# Editing an antibody Fv against a Psychrobacter peptidase

The target is a peptidase from Psychrobacter.

Target sequence: MELLSVLATSTLLTLGATTSTLAFSATPTQNTQTQTAQTKVAQSTISIDHAINIAKRNAQGVVKSVEFDSDDNQYEVEFVSGTTNYEVELDAITGKIVKSKQKKLSTSDTQKYAPLTNAKVSLTQALKNANNTVKGQVTEAEFDTENGQPVYEVKIVKAGEKHKVYVDVNTGKVIKTKLD

Starting design, with each chain numbered sequentially: VH: EVQLQESGPSLVKPSQTLSLTCSVTGDSISNSYYSWIRKFPGNKLEYMGYIDVDGDTYYHPSLKSRISITRDTSKNQHYLQLSSVTTEDTATYYCANSLGGYWGEGTLVTVSA VL: DIVLTQSPATLSVTPGDSVSLSCRASQSVSTYLHWYQQKSHESPRLLIKYASTLVSGIPSRFSGSGSGTDFTLSINSVETEDFGMYFCQQVLSNPDTFGGGTKLEIK

Backbone model:
């Protein structure tokens, strides 16, 4: 009941979120080097869903893949529309689009991605389904084929281990998980 | 707004090399792939090839031994070279951007002795 | 190469008529077919992409339909500015190929 009484921001706001917010202001020292860097990354990194939505501004069609690159703090998002591949890179902290490219797909790739255009389950929904099966941080998702079956391949980090979750693009069903 | 303009000679002698330039404004050529298309007398269109964002090319098989598409990203230009031309290469030559939505004005090239 | 056959070669109409232009492919191109208009002394202008998607800024009297091998461009109530050449292009298989065109002319 106290959780609901603090829905007005007072409880959760105060303890967890406020310490993260305050880490922006000062010259960090020891504690701040480690804790501030992790706090800033954890606190300021845009969600994968939000990154996809931002990337759509510079793309057309359906999302084919998304990847978080922790070395550069960037998302790479790719979309397919017909014979055109859109590649959008954005800063994972600010959401600023830093790169946009359009490339013609080969005949074989155009045919490979045709099932994605007609998929009944979005990549965004597949991320949720995969995370319900393997609870962790999603770092990458992409459309591919697995033994002729169109799937979303979702990479999830759980307890420091990399898991790969395969989601059917039409049923949304997790059909396989694999430890990497 | 993306704009394309072809330039080069309007008359070329047989056995010479046809060289054309596509100048692009309104976007960096590093962002999209660009194509060359030609229209023969009689309104027949032929897709000649393209150069992509990485500088990789695709050429129509019938032209592959004679065609070269290159670029200079610092000048924001693409180039078409077609060697060993004959009168059958007389056409209006167009450059176009990756989606076919922006075409240059075209330049008529006549191959004549 | 995929051959695209456009028919009729010439279509003579009065402004206000509605018309259909045909493009037939020698093998399936799925929906990977574009339609262009080219008026005298102008560059080709993309009207319809991927068989049925109207390009932004193109009047709604233009529409496209079909898949596989048979495609149609329709113009509802032709206007005087619509006269010219119309081309289809398949973009599924390299090399891309164009149809021979249909000339839309005033009767």
């Amino acid at each position: 009941m106290e959780l609901l009484s603090v829905l007005a921001t007072s409880t959760l706001l105060t303890l967890g979120a406020t310490t993260s917010t305050l880490a922006f202001s000062a010259t960090p020292t020891q504690n701040t080097q480690t804790q501030t860097a992790q706090t800033k990354v954890a606190q300021s990194t845009i969600s994968i869903d939000h990154a996809i939505n931002i990337a759509k501004r510079n793309a057309q069609g359906v999302v084919k893949s998304v990847e978080f690159d922790s070395d550069d703090n960037q998302y790479e998002v790719e979309f397919v529309s017909g014979t055109t591949n859109y590649e959008v890179e954005l800063d994972a902290i600010t959401g600023k689009i830093v790169k946009s490219k359009q490339k013609k797909l080969s005949t074989s790739d155009t045919q490979k991605y045709a099932p994605l255009t007609n998929a009944k389950v979005s990549l965004t929904q597949a991320l949720k389904n995969a995370n319900n099966t393997v609870k962790g941080q999603v770092t990458e998702a992409e459309f591919d084929t697995e033994n002729g079956q169109p799937v979303y391949e979702v990479k999830i980090v759980k307890a420091g281990e990399k898991h790969k979750v395969y989601v059917d693009v039409n049923t949304g069903k997790v059909i396989k998980t694999k430890l990497d | 707004e993306v704009q394309l303009q072809e330039s080069g000679p309007s008359l070329v002698k047989p056995s010479q090399t046809l060289s054309l330039t596509c100048s692009v404004t309104g976007d960096s050529i590093s962002n999209s792939y660009y194509s060359w298309i030609r229209k023969f007398p009689g309104n027949k269109l032929e897709y000649m090839g393209y150069i992509d964002v990485d500088g990789d090319t695709y050429y129509h098989p019938s032209l592959k031994s004679r065609i070269s598409i290159t670029r200079d990203t610092s000048k924001n230009q693409h180039y078409l070279q077609l060697s060993s031309v004959t009168t059958e290469d007389t056409a209006t030559y167009y450059c176009a951007n990756s989606l076919g939505g922006y075409w240059g004005e075209g330049t008529l090239v006549t191959v004549s002795a | 190469d995929i051959v695209l056959t456009q028919s009729p070669a010439t279509l003579s109409v009065t402004p206000g008529d509605s018309v259909s232009l045909s493009c037939r492919a020698s093998q399936s191109v799925s929906t990977y077919l574009h339609w262009y208009q080219q008026k005298s002394h102008e560059s080709p202008r993309l009207l319809i992409k991927y068989a049925s998607t109207l390009v932004s800024g193109i009047p709604s009297r233009f529409s496209g339909s079909g898949s596989g091998t048979d495609f149609t461009l329709s113009i509802n109530s032709v206007e005087t500015e619509d006269f010219g050449m119309y081309f289809c292009q398949q973009v599924l298989s390299n090399p891309d190929t164009f149809g021979g065109g249909t000339k839309l002319e005033i009767k």

Everything said here about structures and binding comes from computational prediction, not measurement.

## Heavy V53P

The model predicts improved binding for heavy V53P. In CDR-H2, valine touches only the target's K101, while proline lies against K101, Q102 and K103. Heavy Y33 also gains a backbone hydrogen bond with target Q102, although heavy D52 loses its packing and salt bridge with K103. The rigid ring may help seat the loop along this strand. Proline carries forward.

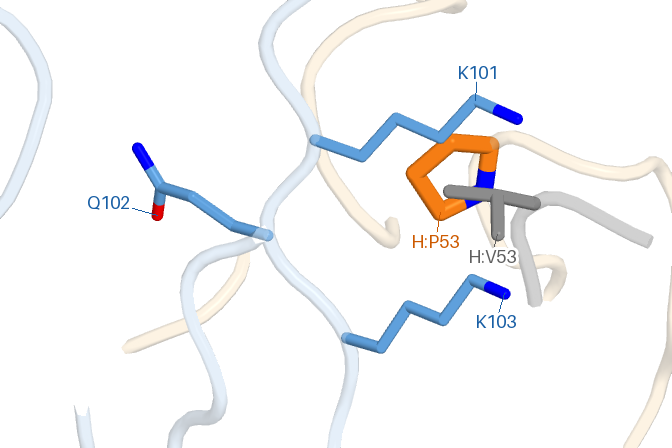
Heavy V53P beside target K101, Q102 and K103, with the old side chain gray, the new one orange and target residues blue. Each close-up shows one of several predicted models, with close polar atoms joined by dashes; the text follows the consensus of the predictions, so the two can differ.

## Heavy D54R

Heavy D54R is a large predicted step back from the best design so far. The CDR-H2 aspartate forms salt bridges with target K101 and K103, and with arginine the model finds no reliable pose. Reversing the charge probably turns attraction into repulsion.

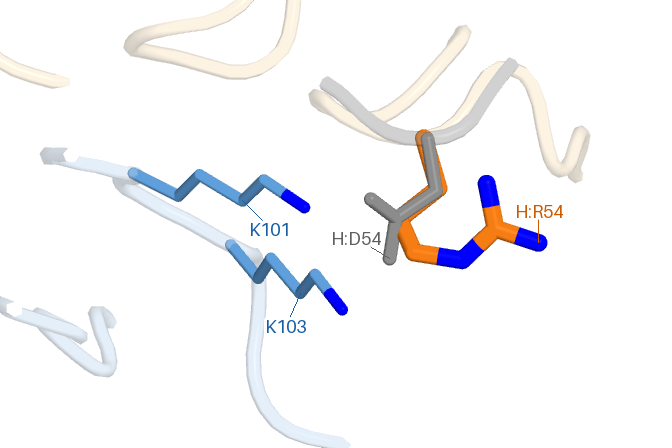
Heavy D54R laid onto the earlier pose, with target K101 and K103.

## Heavy P53V, light V55E and light V91I

Predicted binding by this mutant trails far behind the best design so far, and its placement is uncertain. Beforehand, heavy P53 covers target K101 to K103, light V91 in CDR-L3 rests on T83, and light V55 in CDR-L2 has no lasting contact. The starting design docks with heavy V53, so the light replacements probably contribute, but their effects cannot be separated.

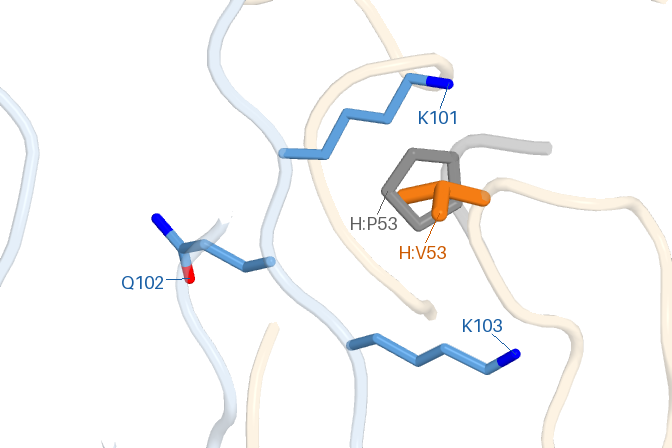
Heavy P53V beside target K101, Q102 and K103.

## Light Y32R

Light Y32R likely makes a much poorer binder. The CDR-L1 tyrosine lies against the target's G82–T83 loop and helical T110, whereas the arginine mutant has no dependable pose. A flat ring probably suits this small, uncharged patch better than a flexible, charged chain.

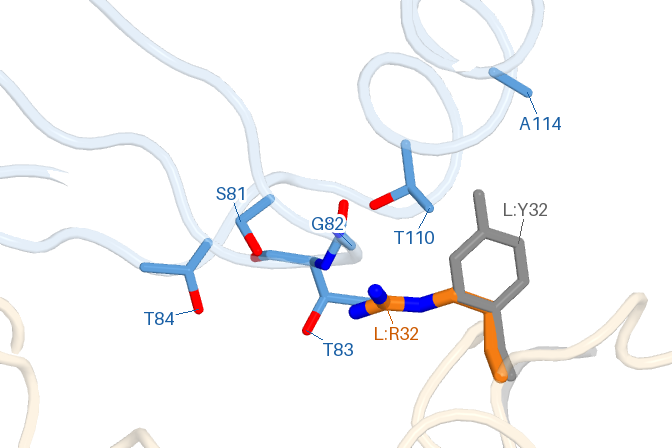
Light Y32R laid onto the earlier pose, near target G82, T83 and T110.

## Heavy L99N, heavy G100N and light N94D

The model predicts that these replacements improve binding. In CDR-H3, heavy L99 only grazes target T84 and heavy G100 has no stable contact. Now N99 packs against T84 and hydrogen bonds to T84, Y86 and Q102, while N100 also bonds to Q102. Heavy S32 gains a hydrogen bond to Q102 as heavy S98 loses one.

In CDR-L3, light D94 keeps the backbone hydrogen bond to target T107 and adds a salt bridge with K104. Amides suit polar neighbors and an acid suits lysine, but no single replacement can claim the gain. All three carry forward.

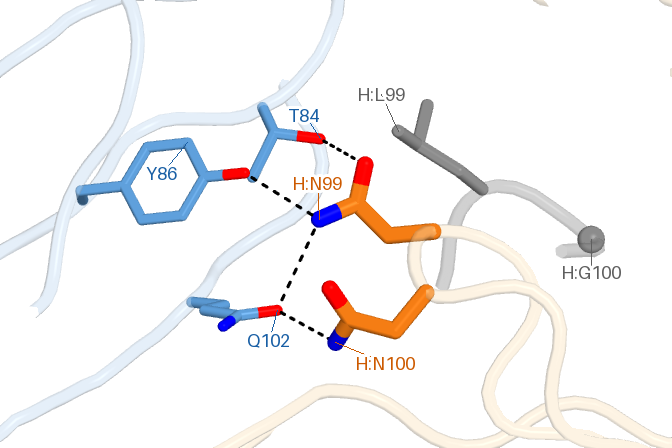
Heavy L99N and G100N with target T84, Y86 and Q102.

## Heavy Y33T

Heavy Y33T is a predicted regression from the best design so far. The CDR-H1 tyrosine packs against target K103 and K104. Threonine keeps the backbone bond to Q102, touches K104 and bonds to its backbone, but no longer reaches K103.

Heavy D52 recovers its K103 contacts and heavy N99 packs against Q102. However, heavy S32 and P53 lose Q102, and N99 loses Y86. The smaller side chain may support the surrounding network less well.

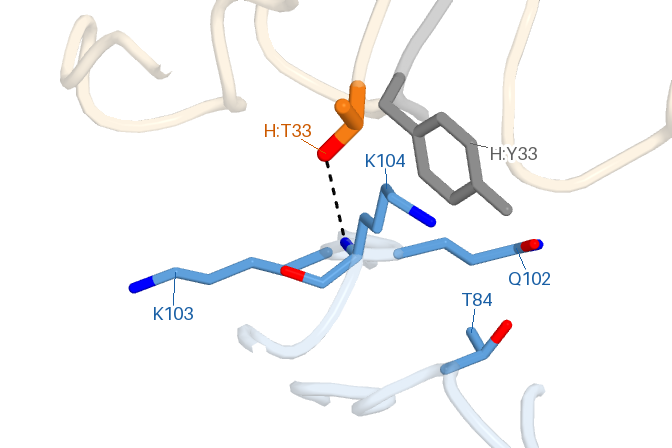
Heavy Y33T with target Q102, K103 and K104.

## Heavy Y33L and light Y32G

Computed binding by this mutant falls far short of the best design so far, with no trustworthy pose. It removes both the heavy ring against target K103 and K104 and the light ring against G82, T83 and T110. Either loss could be responsible.

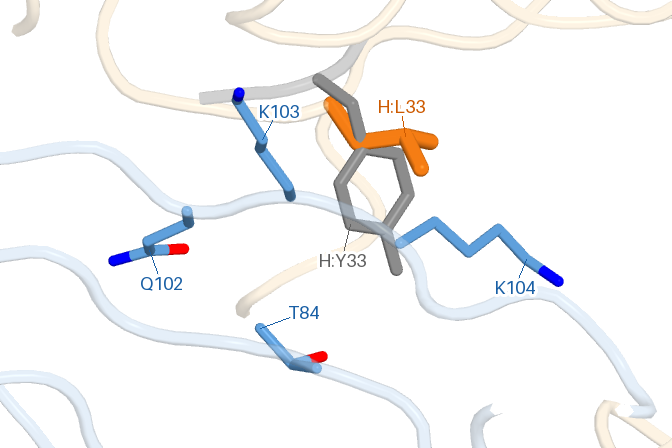
Heavy Y33L laid onto the earlier pose, with target Q102, K103 and K104.

## Heavy S30M and light D94I

This mutant is likely a far weaker binder. Heavy S30 in CDR-H1 only brushes target S100 and K101, while light D94 holds K104 and T107. The antibody now docks differently, with methionine grazing target G61 and isoleucine grazing R57. Isoleucine cannot form the salt bridge, which may contribute.

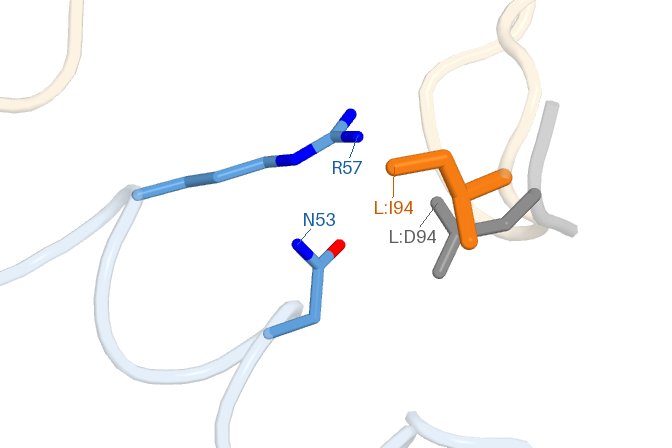
Light D94I near target N53 and R57, with the old binder laid onto the new pose.

## Heavy S30A, N31R and Y33H

The model predicts severely impaired binding for these CDR-H1 replacements. Heavy N31 and Y33 normally pair through their backbones with target Q102. In the mutant's different pose, heavy R31 pairs with target G61, A30 skims G61, and H33 rests on R57. Arginine may be unwelcome beside the lysine-rich strand, though it is not tested alone.

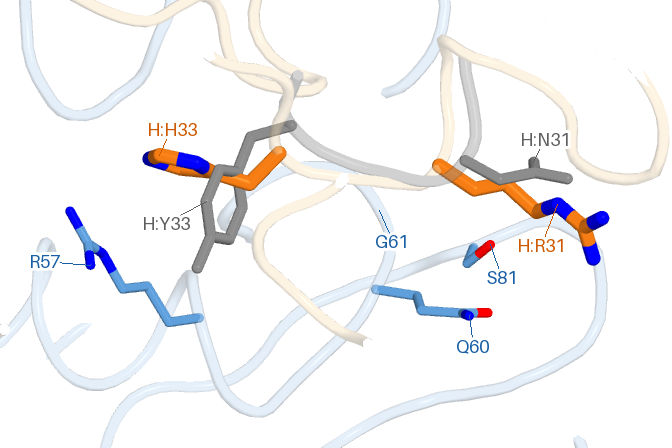
Heavy Y33H and N31R near target R57, Q60, G61 and S81, with the old binder laid onto the new pose.

## Light Y32K

Light Y32K is a steep predicted decline from the best design so far. Tyrosine's packing against target G82, T83 and T110 gives way to an uncertain pose. As with arginine, a long, positive side chain seems a poor substitute for the ring.

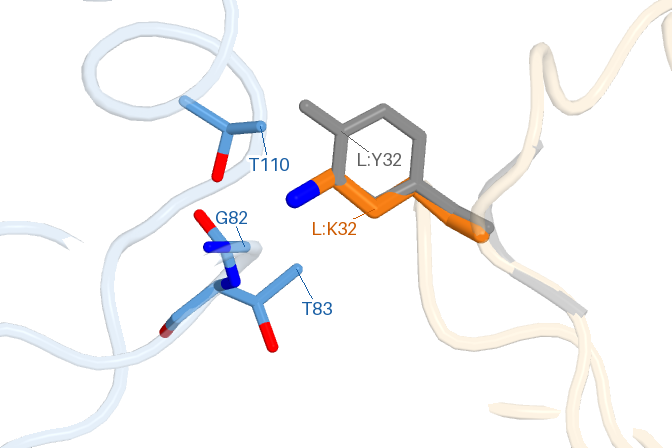
Light Y32K laid onto the earlier pose, with target G82, T83 and T110.

## Heavy Y33F

Predicted binding by the heavy Y33F mutant trails the best design so far. Phenylalanine keeps the backbone bond to target Q102 and the packing against K103 and K104. Yet heavy S32 and N100 lose their hydrogen bonds to Q102, and heavy N99 loses Y86. Tyrosine's hydroxyl has no modelled bond to the target, so its benefit may be indirect. Together with Y33T, this suggests that ring and hydroxyl both matter.

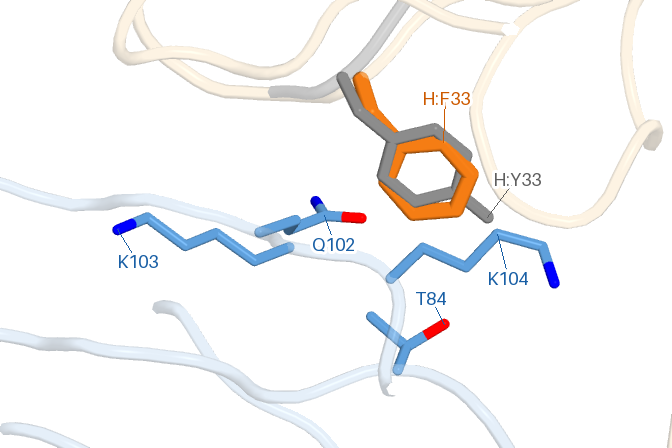
Heavy Y33F with target Q102, K103 and K104.

## Light Y50N and V91T

This pair likely gives a much poorer binder. Light Y50 in CDR-L2 packs against target G82 and hydrogen bonds to T83, backbone included, while light V91 lightly touches T83 and K104. The pose shifts, and neither new residue keeps a steady contact. Asparagine may be too short to stand in for tyrosine, but V91T could also contribute.

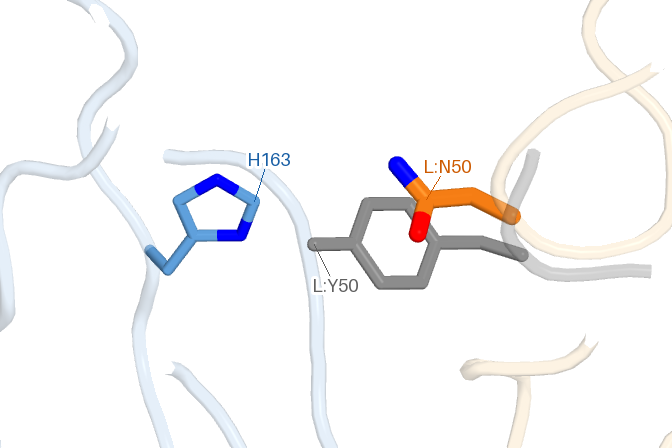
Light Y50N near target H163, with the old binder laid onto the new pose.

## Heavy N100D

The model predicts greatly impaired binding for heavy N100D. Asparagine hydrogen bonds to target Q102, and aspartate leaves no convincing pose. Though similar in shape, aspartate cannot donate a side-chain hydrogen bond, and its charge may be costly to bury. Even near a lysine-rich strand, an acid seems to need the right partner.

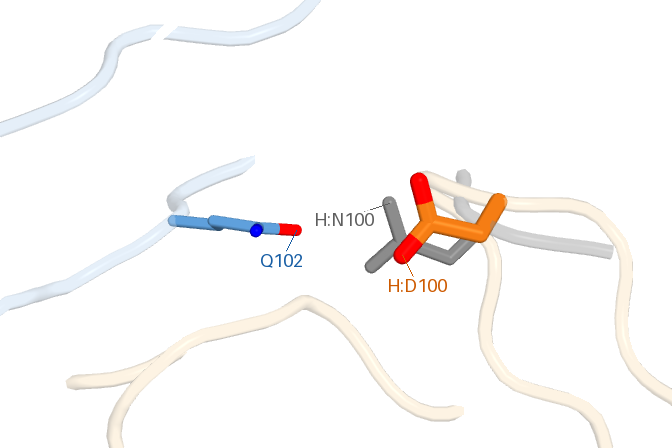
Heavy N100D laid onto the earlier pose, with target Q102.

## Heavy Y33D, light L92T and light D94H

This mutant is a major predicted setback from the best design so far, and it docks unreliably. It gives up heavy Y33's ring against target K103 and K104, light D94's salt bridge with K104, and light L92, which bonds through its backbone to T107 and packs against T110. The cause cannot be narrowed to one replacement.

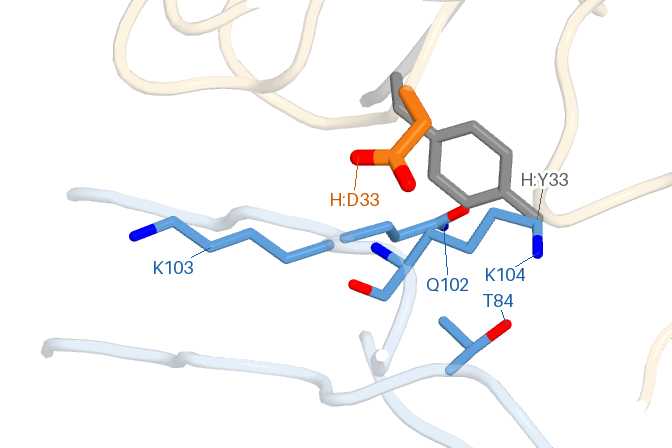
Heavy Y33D laid onto the earlier pose, with target Q102, K103 and K104.

## Light Y32T, V91F and D94R

Modelled binding by this mutant lags far behind the best design so far, without a credible pose. The ring against target G82, T83 and T110 disappears, a bulky phenylalanine replaces the valine beside T83, and arginine replaces the acid paired with K104. Lost packing, crowding and repulsion are all plausible.

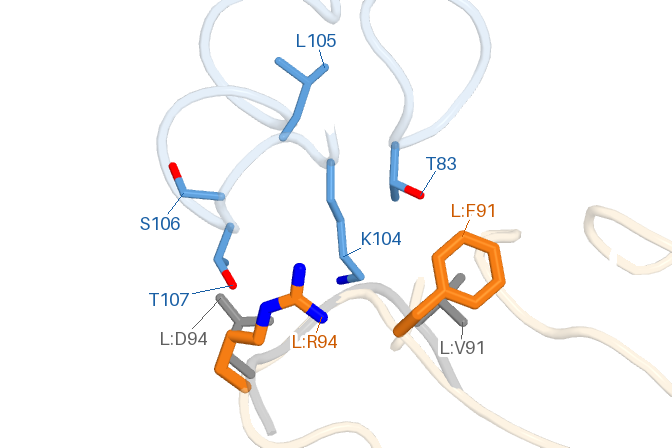
Light D94R and V91F laid onto the earlier pose, near target T83, K104 and T107.

## Heavy S30T and S98L

This mutant is likely a better binder than the best design so far. Where heavy S30 only skims target S100 and K101, threonine hydrogen bonds to K99 through both backbone and side chain. Heavy N31 also gains a bond to K99, extending the modelled grip along the strand. Heavy position 98 in CDR-H3 has no steady contact before or after, so the contacts point to threonine, though an indirect effect of leucine remains possible. Both carry forward.

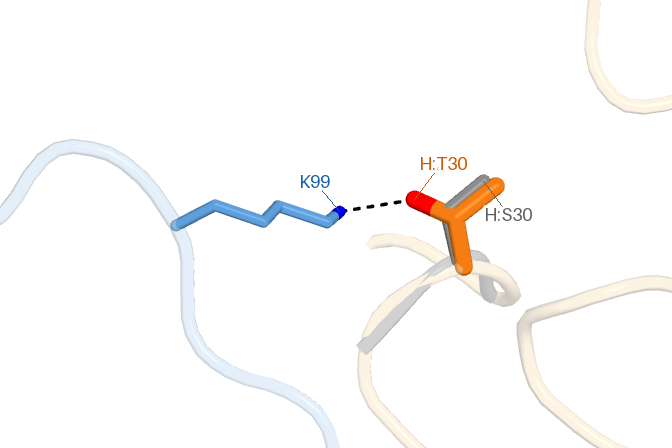
Heavy S30T with target K99.

## Heavy Y33F, heavy Y50A and light L92R

The model predicts sharply impaired binding and cannot place this mutant with confidence. Beforehand, heavy Y33 and CDR-H2's Y50 both pack against target K104, and light L92's backbone bonds to T107. Y33F alone keeps its pose in an earlier design, so removing the Y50 ring or adding arginine near the lysines probably deepens the loss.

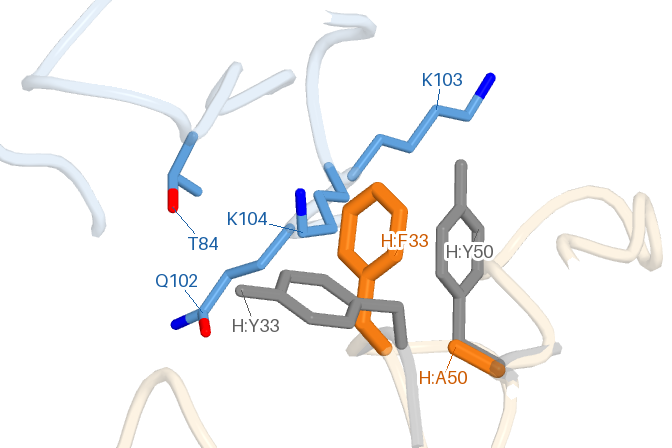
Heavy Y33F and Y50A laid onto the earlier pose, with target Q102, K103 and K104.

## The resulting design

The best design overall combines heavy S30T, V53P, S98L, L99N and G100N with light N94D. It has a confidently modelled interface and is predicted to bind far better than the starting design.

Final sequence: VH: EVQLQESGPSLVKPSQTLSLTCSVTGDSITNSYYSWIRKFPGNKLEYMGYIDPDGDTYYHPSLKSRISITRDTSKNQHYLQLSSVTTEDTATYYCANLNNGYWGEGTLVTVSA VL: DIVLTQSPATLSVTPGDSVSLSCRASQSVSTYLHWYQQKSHESPRLLIKYASTLVSGIPSRFSGSGSGTDFTLSINSVETEDFGMYFCQQVLSDPDTFGGGTKLEIK

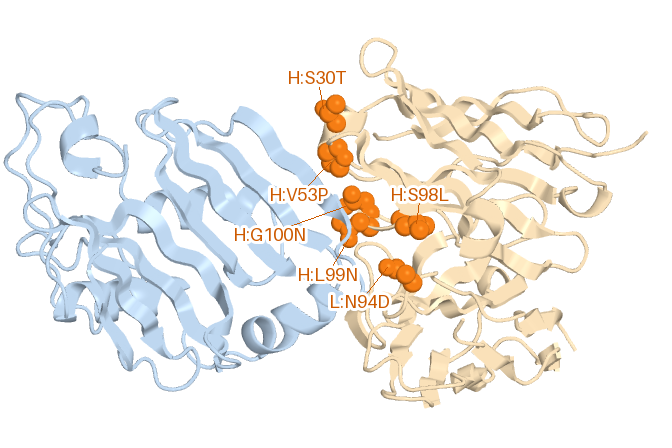
The final complex, with the target pale blue, the binder pale orange and side chains that differ from the start as orange spheres.

## What this target wants

The predictions favor a binder that follows the target's K99–K104 strand. Heavy N31 and Y33 pair through their backbones with Q102, rigid heavy P53 packs alongside, and heavy T30 offers a hydroxyl to K99. Acids belong where they meet lysines: heavy D54 at K101 and K103, and light D94 and D96 at K104. Around T84, Y86 and Q102, the favored side chains are neutral and polar, as in heavy S32, N99 and N100.

The models also favor keeping the tyrosines: heavy Y33 and Y50 against the lysines, and light Y32 and Y50 against the G82–T83 loop. Support is strongest for heavy Y33 and light Y32, which are tested alone.

The predictions argue against positive charge at heavy 54 or light 32, aspartate at heavy 100, and even a conservative replacement of heavy Y33. Mutants that give up light D94 or alter light V91 or L92 also fare poorly, though always alongside other changes.